Scientist: How does an antibody grip a mostly helical patch that mixes small nonpolar side chains with threonines and acidic groups? The target is small ribosomal subunit protein mS41 from Mortierellaceae.

Target sequence: MNTTTVRCLARIPTGARSLHGGVSMKPVPAPRGSIQDPATFLTKIGRNSVQLADKFKSWDHLFTATTAEMKTEMALSIKQRRWILNWREKYRQGVDLYDIPLKPPKKKTK

Starting antibody Fv: VH: QVQLQQPGTELVKPGASVKLSCKASGYTFTDYDMHWVKQRPGQGLEWIGHIDPENGNTNYNEKFKRMATLTVDKSSSTAYMQLSSLTSEDSAVYYCARVLSPRNSALAYWGQGTSVTVSS VL: EIQMTQTTSSLSASLGDRVTISCRASQDLGVHLNWYQQKPDGTVKLLIYYTTVLNSGVPSRFSGSGSGTDYSLTISNLEQEDIATYFCQQSHSEPLTFGGGTKLEIK

The predicted pose of the binder on its target:
């Protein structure tokens, strides 16, 4: 598998720790490269996450939605929540998103 | 059940104007953008523009900006498109279409279309 | 403005066939590609949005795929009711633009 994605480190503004009440305590990263909206982000992380795209109000909401909000108001499953929470944190840390199948796609059509 | 009702036909003389209606039912009219699409006989689809029924804000395809005007009447849940200074190239079916969701502009619900014929 | 090209304007196939309709964009659309079906009577329906997601009520024999500039709609097990013209449409940026359409006929 060829990792053709250029790694870019996004700068996180100082002072983002002020978020409270179940909202993420970390800043909302700027969109990078081809990933400019929740639908594209959720496509890149795989597991048919793109079906959840319209549950997020905006790019900012993708990174500020709480676990409780995802569970109750958005009705995301435990697996969906863990997957999204994991990858949004990796994205904040500058990890480039690319199609990394955790399991090979066997019955999926691109 | 979402429905968009359009009149079937309009016959118009060259140089005249026409105001096409799209009456919405089965949902909260002000929550979803309304789009308009043109289709000339035997041809493809062209996007004209959209309107936010809550505040009246519009966005137009530059190709149609000088001839098309989108408005709404919230009290009757009706969207309108006025077409001005019509020529034979404007003979087409005109569709209204509602977006899938406030955040997804895929056109999920379509009217039956109004066939506009411009003839001398 | 993003140009959408469906090079095949007309396609004939037999009942039960698997049919693939292609669509090409003049630039990267990411996921923002939709498919519509227009029946001969003029009725238009949204089939697929976000490239791969079936709209509610659309039979599972329809599927979408693609990325970047190349996209496809596949109809498995073609049925009589699938006689229609199929349009791709990008929603990546305004103005929204449609492909020229592919008319599907049953032999």
């Amino acid at each position: 598998m060829n990792t053709t994605t250029v790694r870019c480190l996004a700068r996180i503004p100082t002072g983002a720790r002020s978020l409270h009440g179940g909202v993420s305590m970390k800043p909302v990263p700027a969109p990078r490269g081809s990933i400019q909206d929740p639908a594209t982000f959720l496509t890149k992380i795989g597991r048919n996450s793109v079906q959840l795209a319209d549950k997020f109000k905006s790019w900012d909401h993708l990174f500020t939605a709480t676990t409780a909000e995802m569970k109750t108001e958005m009705a995301l499953s435990i697996k969906q929540r863990r997957w999204i929470l994991n990858w949004r944190e990796k994205y904040r840390q500058g990890v480039d998103l690319y199609d990394i199948p955790l399991k090979p796609p066997k019955k999926k059509t691109k | 059940q979402v429905q968009l009702q359009q009149p079937g036909t309009e016959l118009v003389k060259p140089g005249a104007s026409v105001k096409l209606s799209c009456k919405a039912s089965g949902y909260t009219f002000t929550d979803y953008d309304m789009h308009w699409v043109k289709q000339r006989p035997g041809q493809g689809l062209e996007w004209i523009g959209h309107i936010d029924p809550e505040n009246g804000n519009t966005n137009y395809n530059e190709k149609f900006k000088r001839m098309a005007t989108l408005t709404v009447d919230k009290s009757s849940s009706t969207a309108y498109m006025q077409l001005s200074s019509l020529t034979s190239e404007d003979s087409a079916v005109y569709y209204c279409a509602r977006v899938l969701s406030p955040r997804n502009s895929a056109l999920a619900y379509w009217g039956q279309g109004t066939s506009v014929t411009v003839s001398s | 403005e993003i140009q959408m090209t469906q090079t095949t304007s007309s396609l004939s196939a037999s009942l039960g066939d698997r049919v693939t309709i292609s669509c090409r964009a003049s630039q990267d659309l990411g996921v923002h590609l939709n498919w519509y079906q227009q029946k001969p009577d003029g009725t238009v329906k949204l089939l697929i949005y976000y490239t791969t997601v079936l709209n509610s009520g659309v039979p599972s024999r329809f599927s979408g795929s693609g990325s970047g500039t190349d996209y496809s709609l596949t109809i498995s097990n073609l049925e009589q009711e699938d006689i229609a013209t199929y349009f791709c449409q990008q929603s990546h940026s305004e103005p929204l633009t449609f492909g020229g359409g592919t008319k599907l006929e049953i032999k």

Colleague: It has to cover the nonpolar surface while giving polar groups partners. Every structure and binding change here is computed, not measured. H: and L: mark the heavy and light chains, each numbered sequentially, and unprefixed residues are the target's.

Initially, L:Tyr50 lies against Ala39, Val50, Ala53 and Asp54. It hydrogen-bonds to Asp54, as does H:Asn104, while H:Arg103 bonds to that residue's backbone. L:His32 hydrogen-bonds to Asp37, L:Val31 touches Ala39, and L:Val53 covers Val50 and Gln51.

Scientist: If we mutate L:glycine 30 to leucine and L:threonine 52 to valine, does the binder hold on differently?

Colleague: Yes, it is predicted to hold far better. L:Leu30 in CDR-L1 reaches Ser34, where glycine had no steady contact, while L:Val52 in CDR-L2 only grazes Val50, as threonine did. The pose shifts and L:Val31 gains Thr40. Added packing may explain the gain, though neither mutation is isolated. This becomes the parent sequence, on which variants are built.

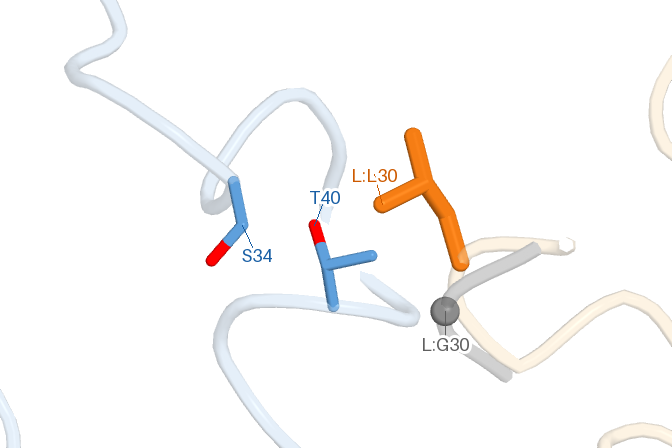
L:glycine 30 to leucine near Ser34 and Thr40, with the old side chain gray, the new orange and target residues blue. Dashes in these pictures mark polar contacts in a single prediction; the text counts only contacts that most of the models share.

Scientist: What affinity change is expected from H:arginine 103 to serine, L:histidine 32 to phenylalanine and L:valine 52 to serine?

Colleague: A large decrease, with no reliable pose. Phenylalanine cannot make histidine's hydrogen bond to Asp37, and serine lacks arginine's reach toward Asp54 and Lys57, so either loss may contribute.

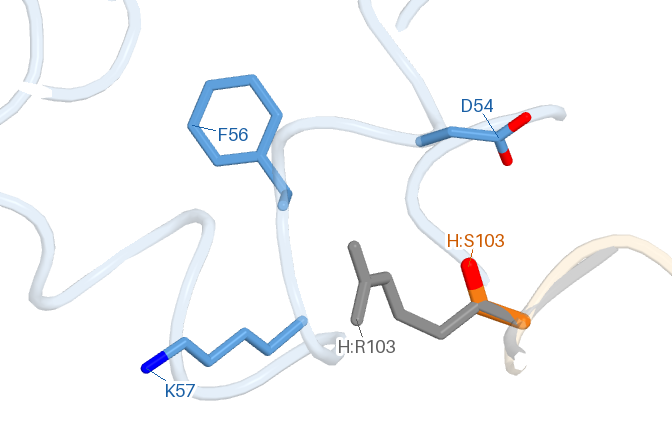
H:arginine 103 to serine, overlaid on the parent pose near Asp54, Phe56 and Lys57.

Scientist: Where does a variant with H:leucine 100 to asparagine, L:valine 31 to proline and L:tyrosine 49 to lysine land relative to the parent sequence?

Colleague: Above it in predicted binding, so all three carry forward. Framework residue L:Lys49 forms a salt bridge with Asp54, which tyrosine only brushed. L:Pro31 adds Val50 to valine's contacts with Ala39, Thr40 and Thr43, while H:Asn100, like leucine, hardly meets Asp54. As the pose shifts, H:Ser101 gains a hydrogen bond to Asp54, H:Arg103 loses its own, and L:Leu30 moves from Ser34 to Thr43. Charge pairing and broader packing plausibly help.

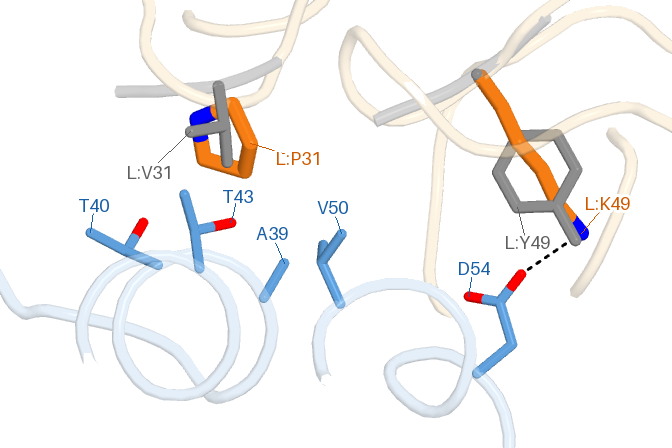
L:valine 31 to proline and L:tyrosine 49 to lysine near Ala39, Val50 and Asp54, with the old binder overlaid on the new pose.

Scientist: Do H:serine 101 to phenylalanine, H:arginine 103 to isoleucine and L:tyrosine 50 to arginine leave binding unchanged?

Colleague: No, predicted binding falls sharply, and the binder cannot be placed with confidence. Two hydroxyl-bearing partners of Asp54 are replaced, and the ring spanning Ala39, Val50 and Ala53 disappears, which may undermine the site's centre.

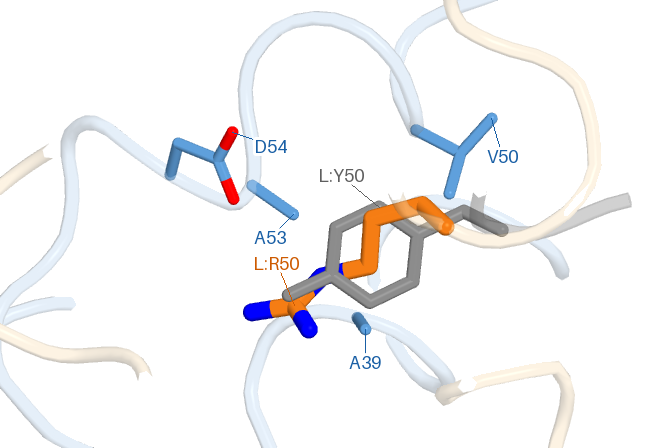
L:tyrosine 50 to arginine beside Ala39, Val50, Ala53 and Asp54.

Scientist: How do H:asparagine 100 to aspartate, L:proline 31 to glutamine and L:tyrosine 50 to isoleucine look for binding?

Colleague: Very poor in the prediction, with no dependable pose. Aspartate might repel nearby Asp54, and the other mutations remove two rings that rested on Ala39 and Val50.

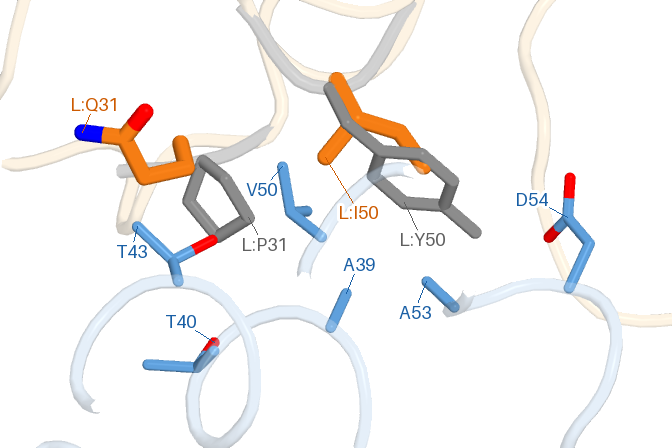
L:tyrosine 50 to isoleucine and L:proline 31 to glutamine, overlaid on the parent pose near Ala39, Val50 and Asp54.

Scientist: Good or bad for binding: H:aspartate 33 to tyrosine with L:proline 31 to valine?

Colleague: Neither, as modelled, so the parent sequence stays. Valine keeps Ala39 and Thr43 but loses Thr40 and Val50. In the shifted pose, H:Tyr33 reaches Val6 and Arg7, where aspartate had no steady partner, and L:His92 bonds to the Met1 backbone. Gains and losses may cancel.

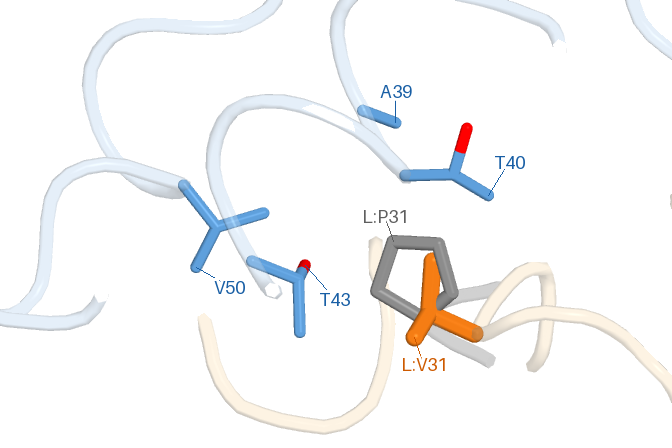
L:proline 31 to valine beside Ala39, Thr40, Thr43 and Val50.

Scientist: If we pair L:proline 31 to valine with L:histidine 32 to phenylalanine, does the hold change?

Colleague: Yes, the predicted hold is far weaker. Both new residues touch only Ala39, so proline's wider packing and the Asp37 hydrogen bond are gone. Valine was tolerated in the previous variant, which casts suspicion on phenylalanine without isolating it.

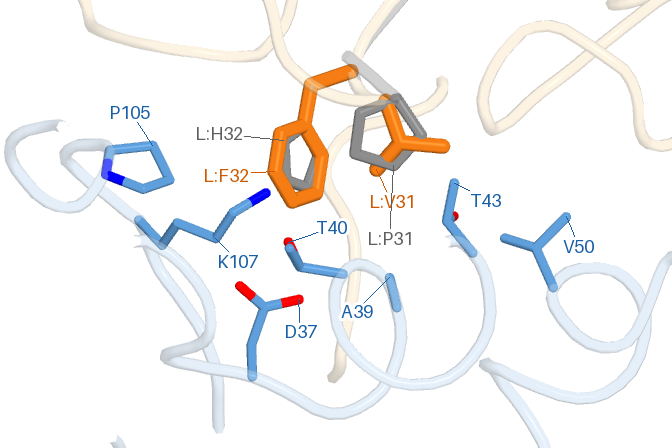
L:proline 31 to valine and L:histidine 32 to phenylalanine near Asp37, Ala39 and Thr40, with the old binder overlaid on the new pose.

Scientist: What should happen to affinity with H:asparagine 100 to phenylalanine, H:serine 101 to isoleucine and L:tyrosine 50 to arginine?

Colleague: A large decrease is expected, although L:Arg50 keeps Ala39, Val50 and Ala53 and forms a salt bridge with Asp54. Both new CDR-H3 side chains press on Asp54, which loses its hydrogen bonds from H:Ser101 and H:Asn104. Crowding a carboxylate with nonpolar groups may cost more than the bridge repays.

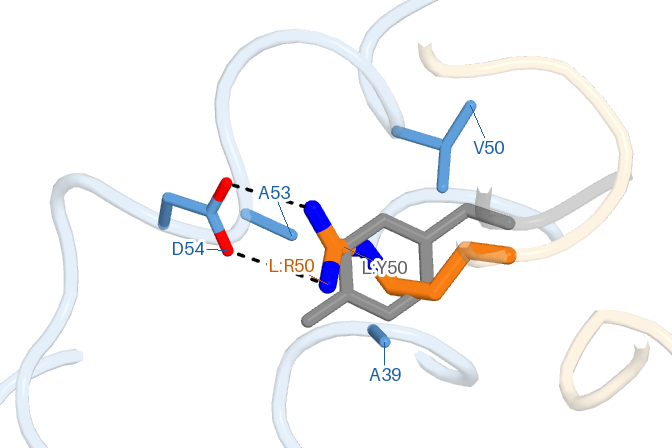
L:tyrosine 50 to arginine among Ala39, Val50, Ala53 and Asp54.

Scientist: Where do H:asparagine 100 to threonine and L:lysine 49 to arginine put us?

Colleague: On par in predicted binding, and the parent sequence is kept. Arginine preserves the Asp54 salt bridge, and threonine skims that residue as asparagine did. Either positive side chain seems to serve.

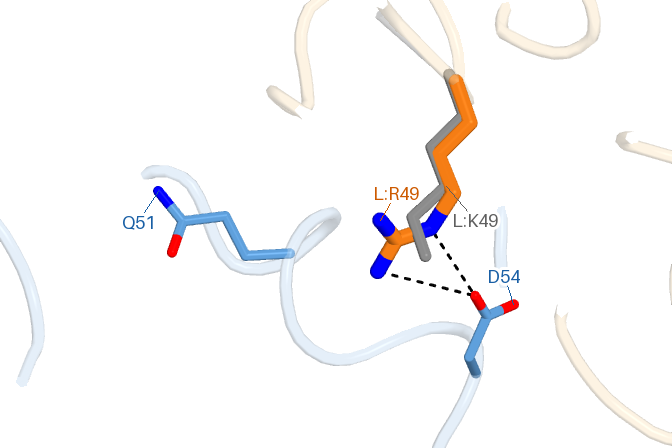
L:lysine 49 to arginine beside Gln51 and Asp54.

Scientist: Is binding unchanged by L:tyrosine 50 to glutamate and L:valine 52 to aspartate?

Colleague: No, computed binding drops steeply, and no trustworthy pose emerges. CDR-L2 loses its ring on the nonpolar patch and gains two negative charges, probably a poor match for Val50 and Asp54.

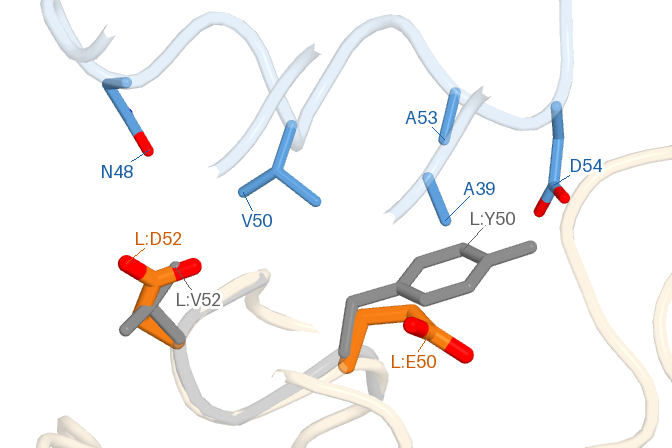
L:tyrosine 50 to glutamate and L:valine 52 to aspartate, overlaid on the parent pose near Asn48, Val50 and Asp54.

Scientist: How does H:arginine 103 to alanine with L:proline 31 to leucine look?

Colleague: Poor: predicted binding deteriorates greatly, leaving the pose uncertain. Alanine may not reach Lys57 as arginine did, and leucine may fit badly where compact proline met Ala39, Thr40, Thr43 and Val50.

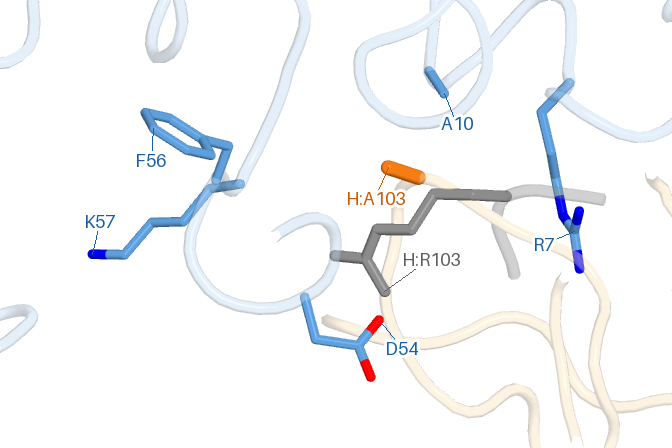
H:arginine 103 to alanine near Asp54, Phe56 and Lys57.

Scientist: Are H:aspartate 52 to serine and H:asparagine 104 to leucine good or bad?

Colleague: Good for predicted binding, and this variant becomes the parent sequence. Neither new residue touches the target steadily. The pose shifts and L:His32 gains a hydrogen bond to Thr40, while Asp54 loses those from H:Asn104 and H:Ser101. The contacts do not readily explain the improvement.

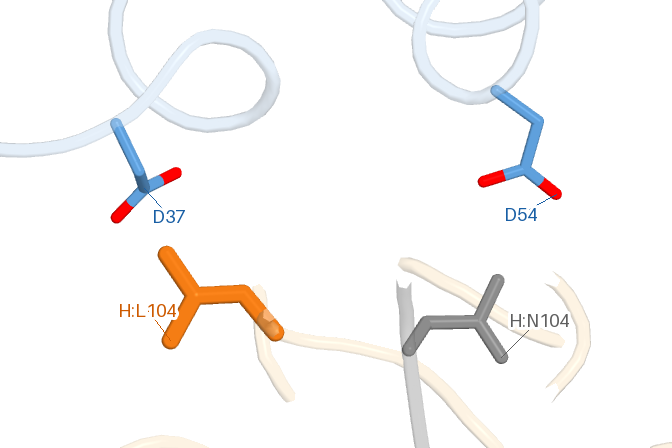
H:asparagine 104 to leucine, shown with Asp37 and Asp54.

Scientist: With H:serine 101 to glutamine and L:valine 53 to leucine, does the binder hold differently?

Colleague: Yes, it is predicted to lose hold. Glutamine bonds to the backbone of Asp54, a residue serine now only grazes, but leucine gives up Val50 and keeps just Gln51. The shorter valine may fit this helix better.

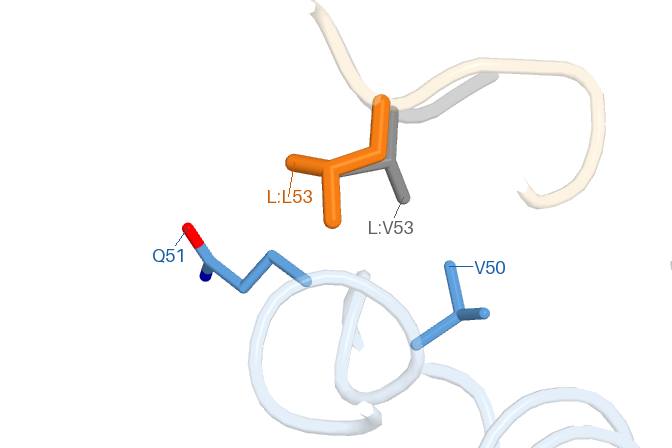
L:valine 53 to leucine beside Val50 and Gln51.

Scientist: What is the expected affinity change for L:histidine 32 to phenylalanine with L:valine 52 to methionine?

Colleague: A decrease. Methionine makes fuller contact with Val50 than valine did, but phenylalanine merely rests against Asp37 and Ala39. Losing histidine's hydrogen bonds to Asp37 and Thr40 probably outweighs the added packing.

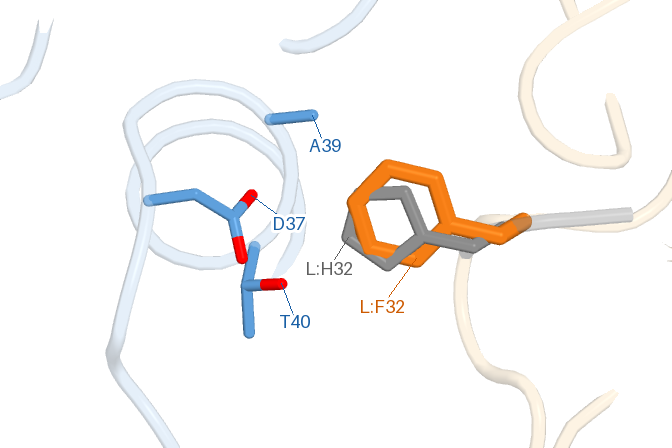
L:histidine 32 to phenylalanine beside Asp37, Ala39 and Thr40.

Scientist: Where does the variant with H:leucine 104 to isoleucine, L:histidine 32 to asparagine and L:valine 53 to serine land?

Colleague: Far below the parent sequence in the prediction, without a settled pose. Asparagine, though polar, may not span Asp37 and Thr40, and serine offers Val50 less nonpolar surface.

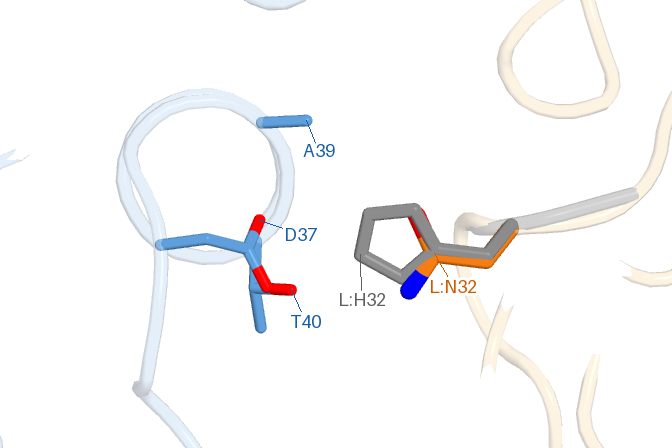
L:histidine 32 to asparagine, overlaid on the parent pose near Asp37, Ala39 and Thr40.

Scientist: Do H:leucine 104 to valine and L:tyrosine 50 to threonine leave binding as it is?

Colleague: No, modelled binding goes far down. H:Val104, like leucine, has no steady contact. L:Thr50 scarcely reaches Ala39 and Val50 and loses Ala53 and Asp54, making the missing tyrosine the likelier cause.

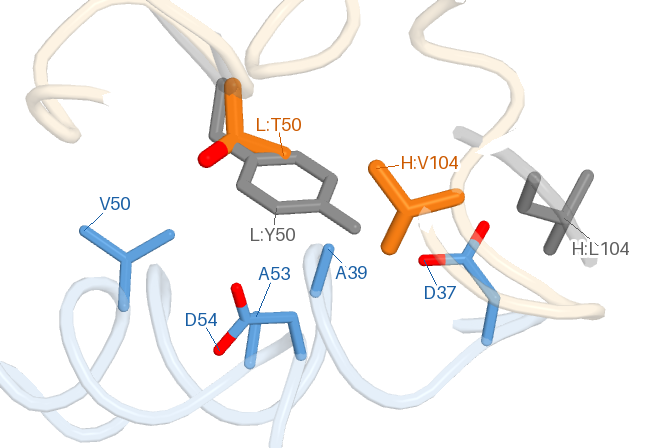
L:tyrosine 50 to threonine and H:leucine 104 to valine, shown with Ala39, Val50, Ala53 and Asp54.

Scientist: How do L:proline 31 to arginine, L:lysine 49 to threonine and L:tyrosine 50 to tryptophan look?

Colleague: Poor, with much weaker predicted binding and no convincing pose. Threonine cannot keep the Asp54 salt bridge, tryptophan lacks tyrosine's hydroxyl, and arginine may crowd proline's place by Ala39. Their effects cannot be separated.

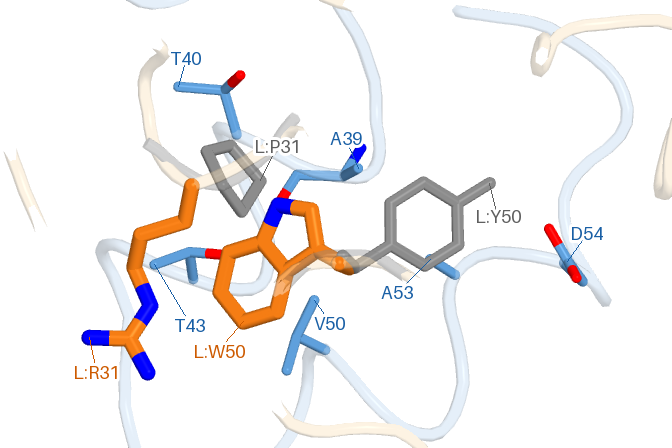
L:tyrosine 50 to tryptophan and L:proline 31 to arginine, overlaid on the parent pose near Ala39, Thr43 and Asp54.

Scientist: Good or bad: L:leucine 30 to histidine, L:histidine 32 to leucine and L:tyrosine 50 to proline?

Colleague: Very bad for predicted binding, and the placement is unreliable. The side chains that bonded to Asp37, Thr40 and Asp54 become nonpolar, and leucine's contact with Thr43 may suffer too.

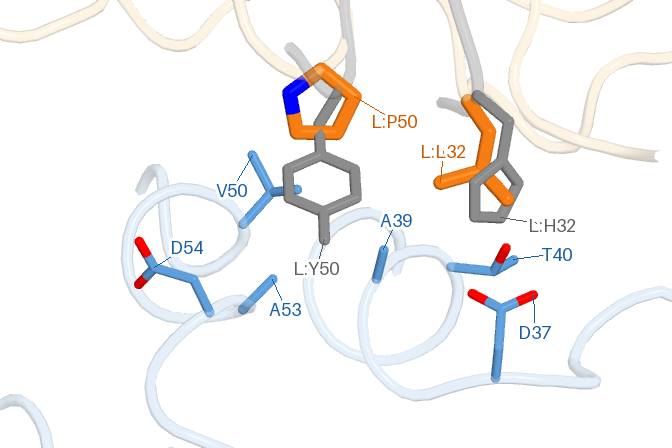
L:tyrosine 50 to proline and L:histidine 32 to leucine, overlaid on the parent pose near Asp37, Thr40 and Asp54.

Scientist: Which design comes out best overall?

Colleague: The one carrying L:Leu30, L:Pro31, L:Lys49, L:Val52, H:Ser52, H:Asn100 and H:Leu104. It is predicted to bind far better than the start, with a confidently modelled interface.

Its sequence is: VH: QVQLQQPGTELVKPGASVKLSCKASGYTFTDYDMHWVKQRPGQGLEWIGHISPENGNTNYNEKFKRMATLTVDKSSSTAYMQLSSLTSEDSAVYYCARVNSPRLSALAYWGQGTSVTVSS VL: EIQMTQTTSSLSASLGDRVTISCRASQDLLPHLNWYQQKPDGTVKLLIKYTVVLNSGVPSRFSGSGSGTDYSLTISNLEQEDIATYFCQQSHSEPLTFGGGTKLEIK

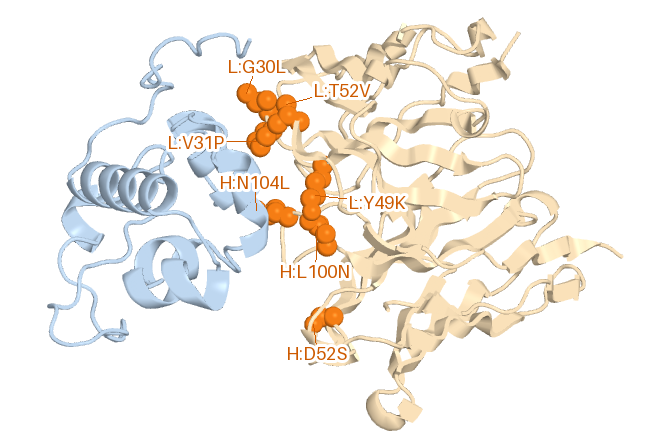
The final complex, with the target pale blue, the binder pale orange and side chains that differ from the start as orange spheres.

Scientist: So what does this target want from a binder?

Colleague: The predictions favor an interface carried mainly by the light chain. L:Tyr50 supplies a ring for Ala39, Val50 and Ala53 and a hydrogen bond for Asp54. That aspartate also takes a positive partner, L:Lys49 or arginine, and in the final model a hydrogen bond from H:Asn100. L:His32 provides polar contacts to Asp37 and Thr40. Around them, compact L:Pro31 and L:Val53 fit the helices, and nonpolar L:Leu30 covers Thr43.

Every variant replacing L:Tyr50, L:His32, L:Val53 or H:Arg103 is predicted to bind worse, though always alongside other mutations, and the arginine is not among the final contacts. The predictions also argue against placing acids near Asp54, crowding it with nonpolar bulk, or trading the hydrogen bonds to Asp37 and Thr40 for packing alone.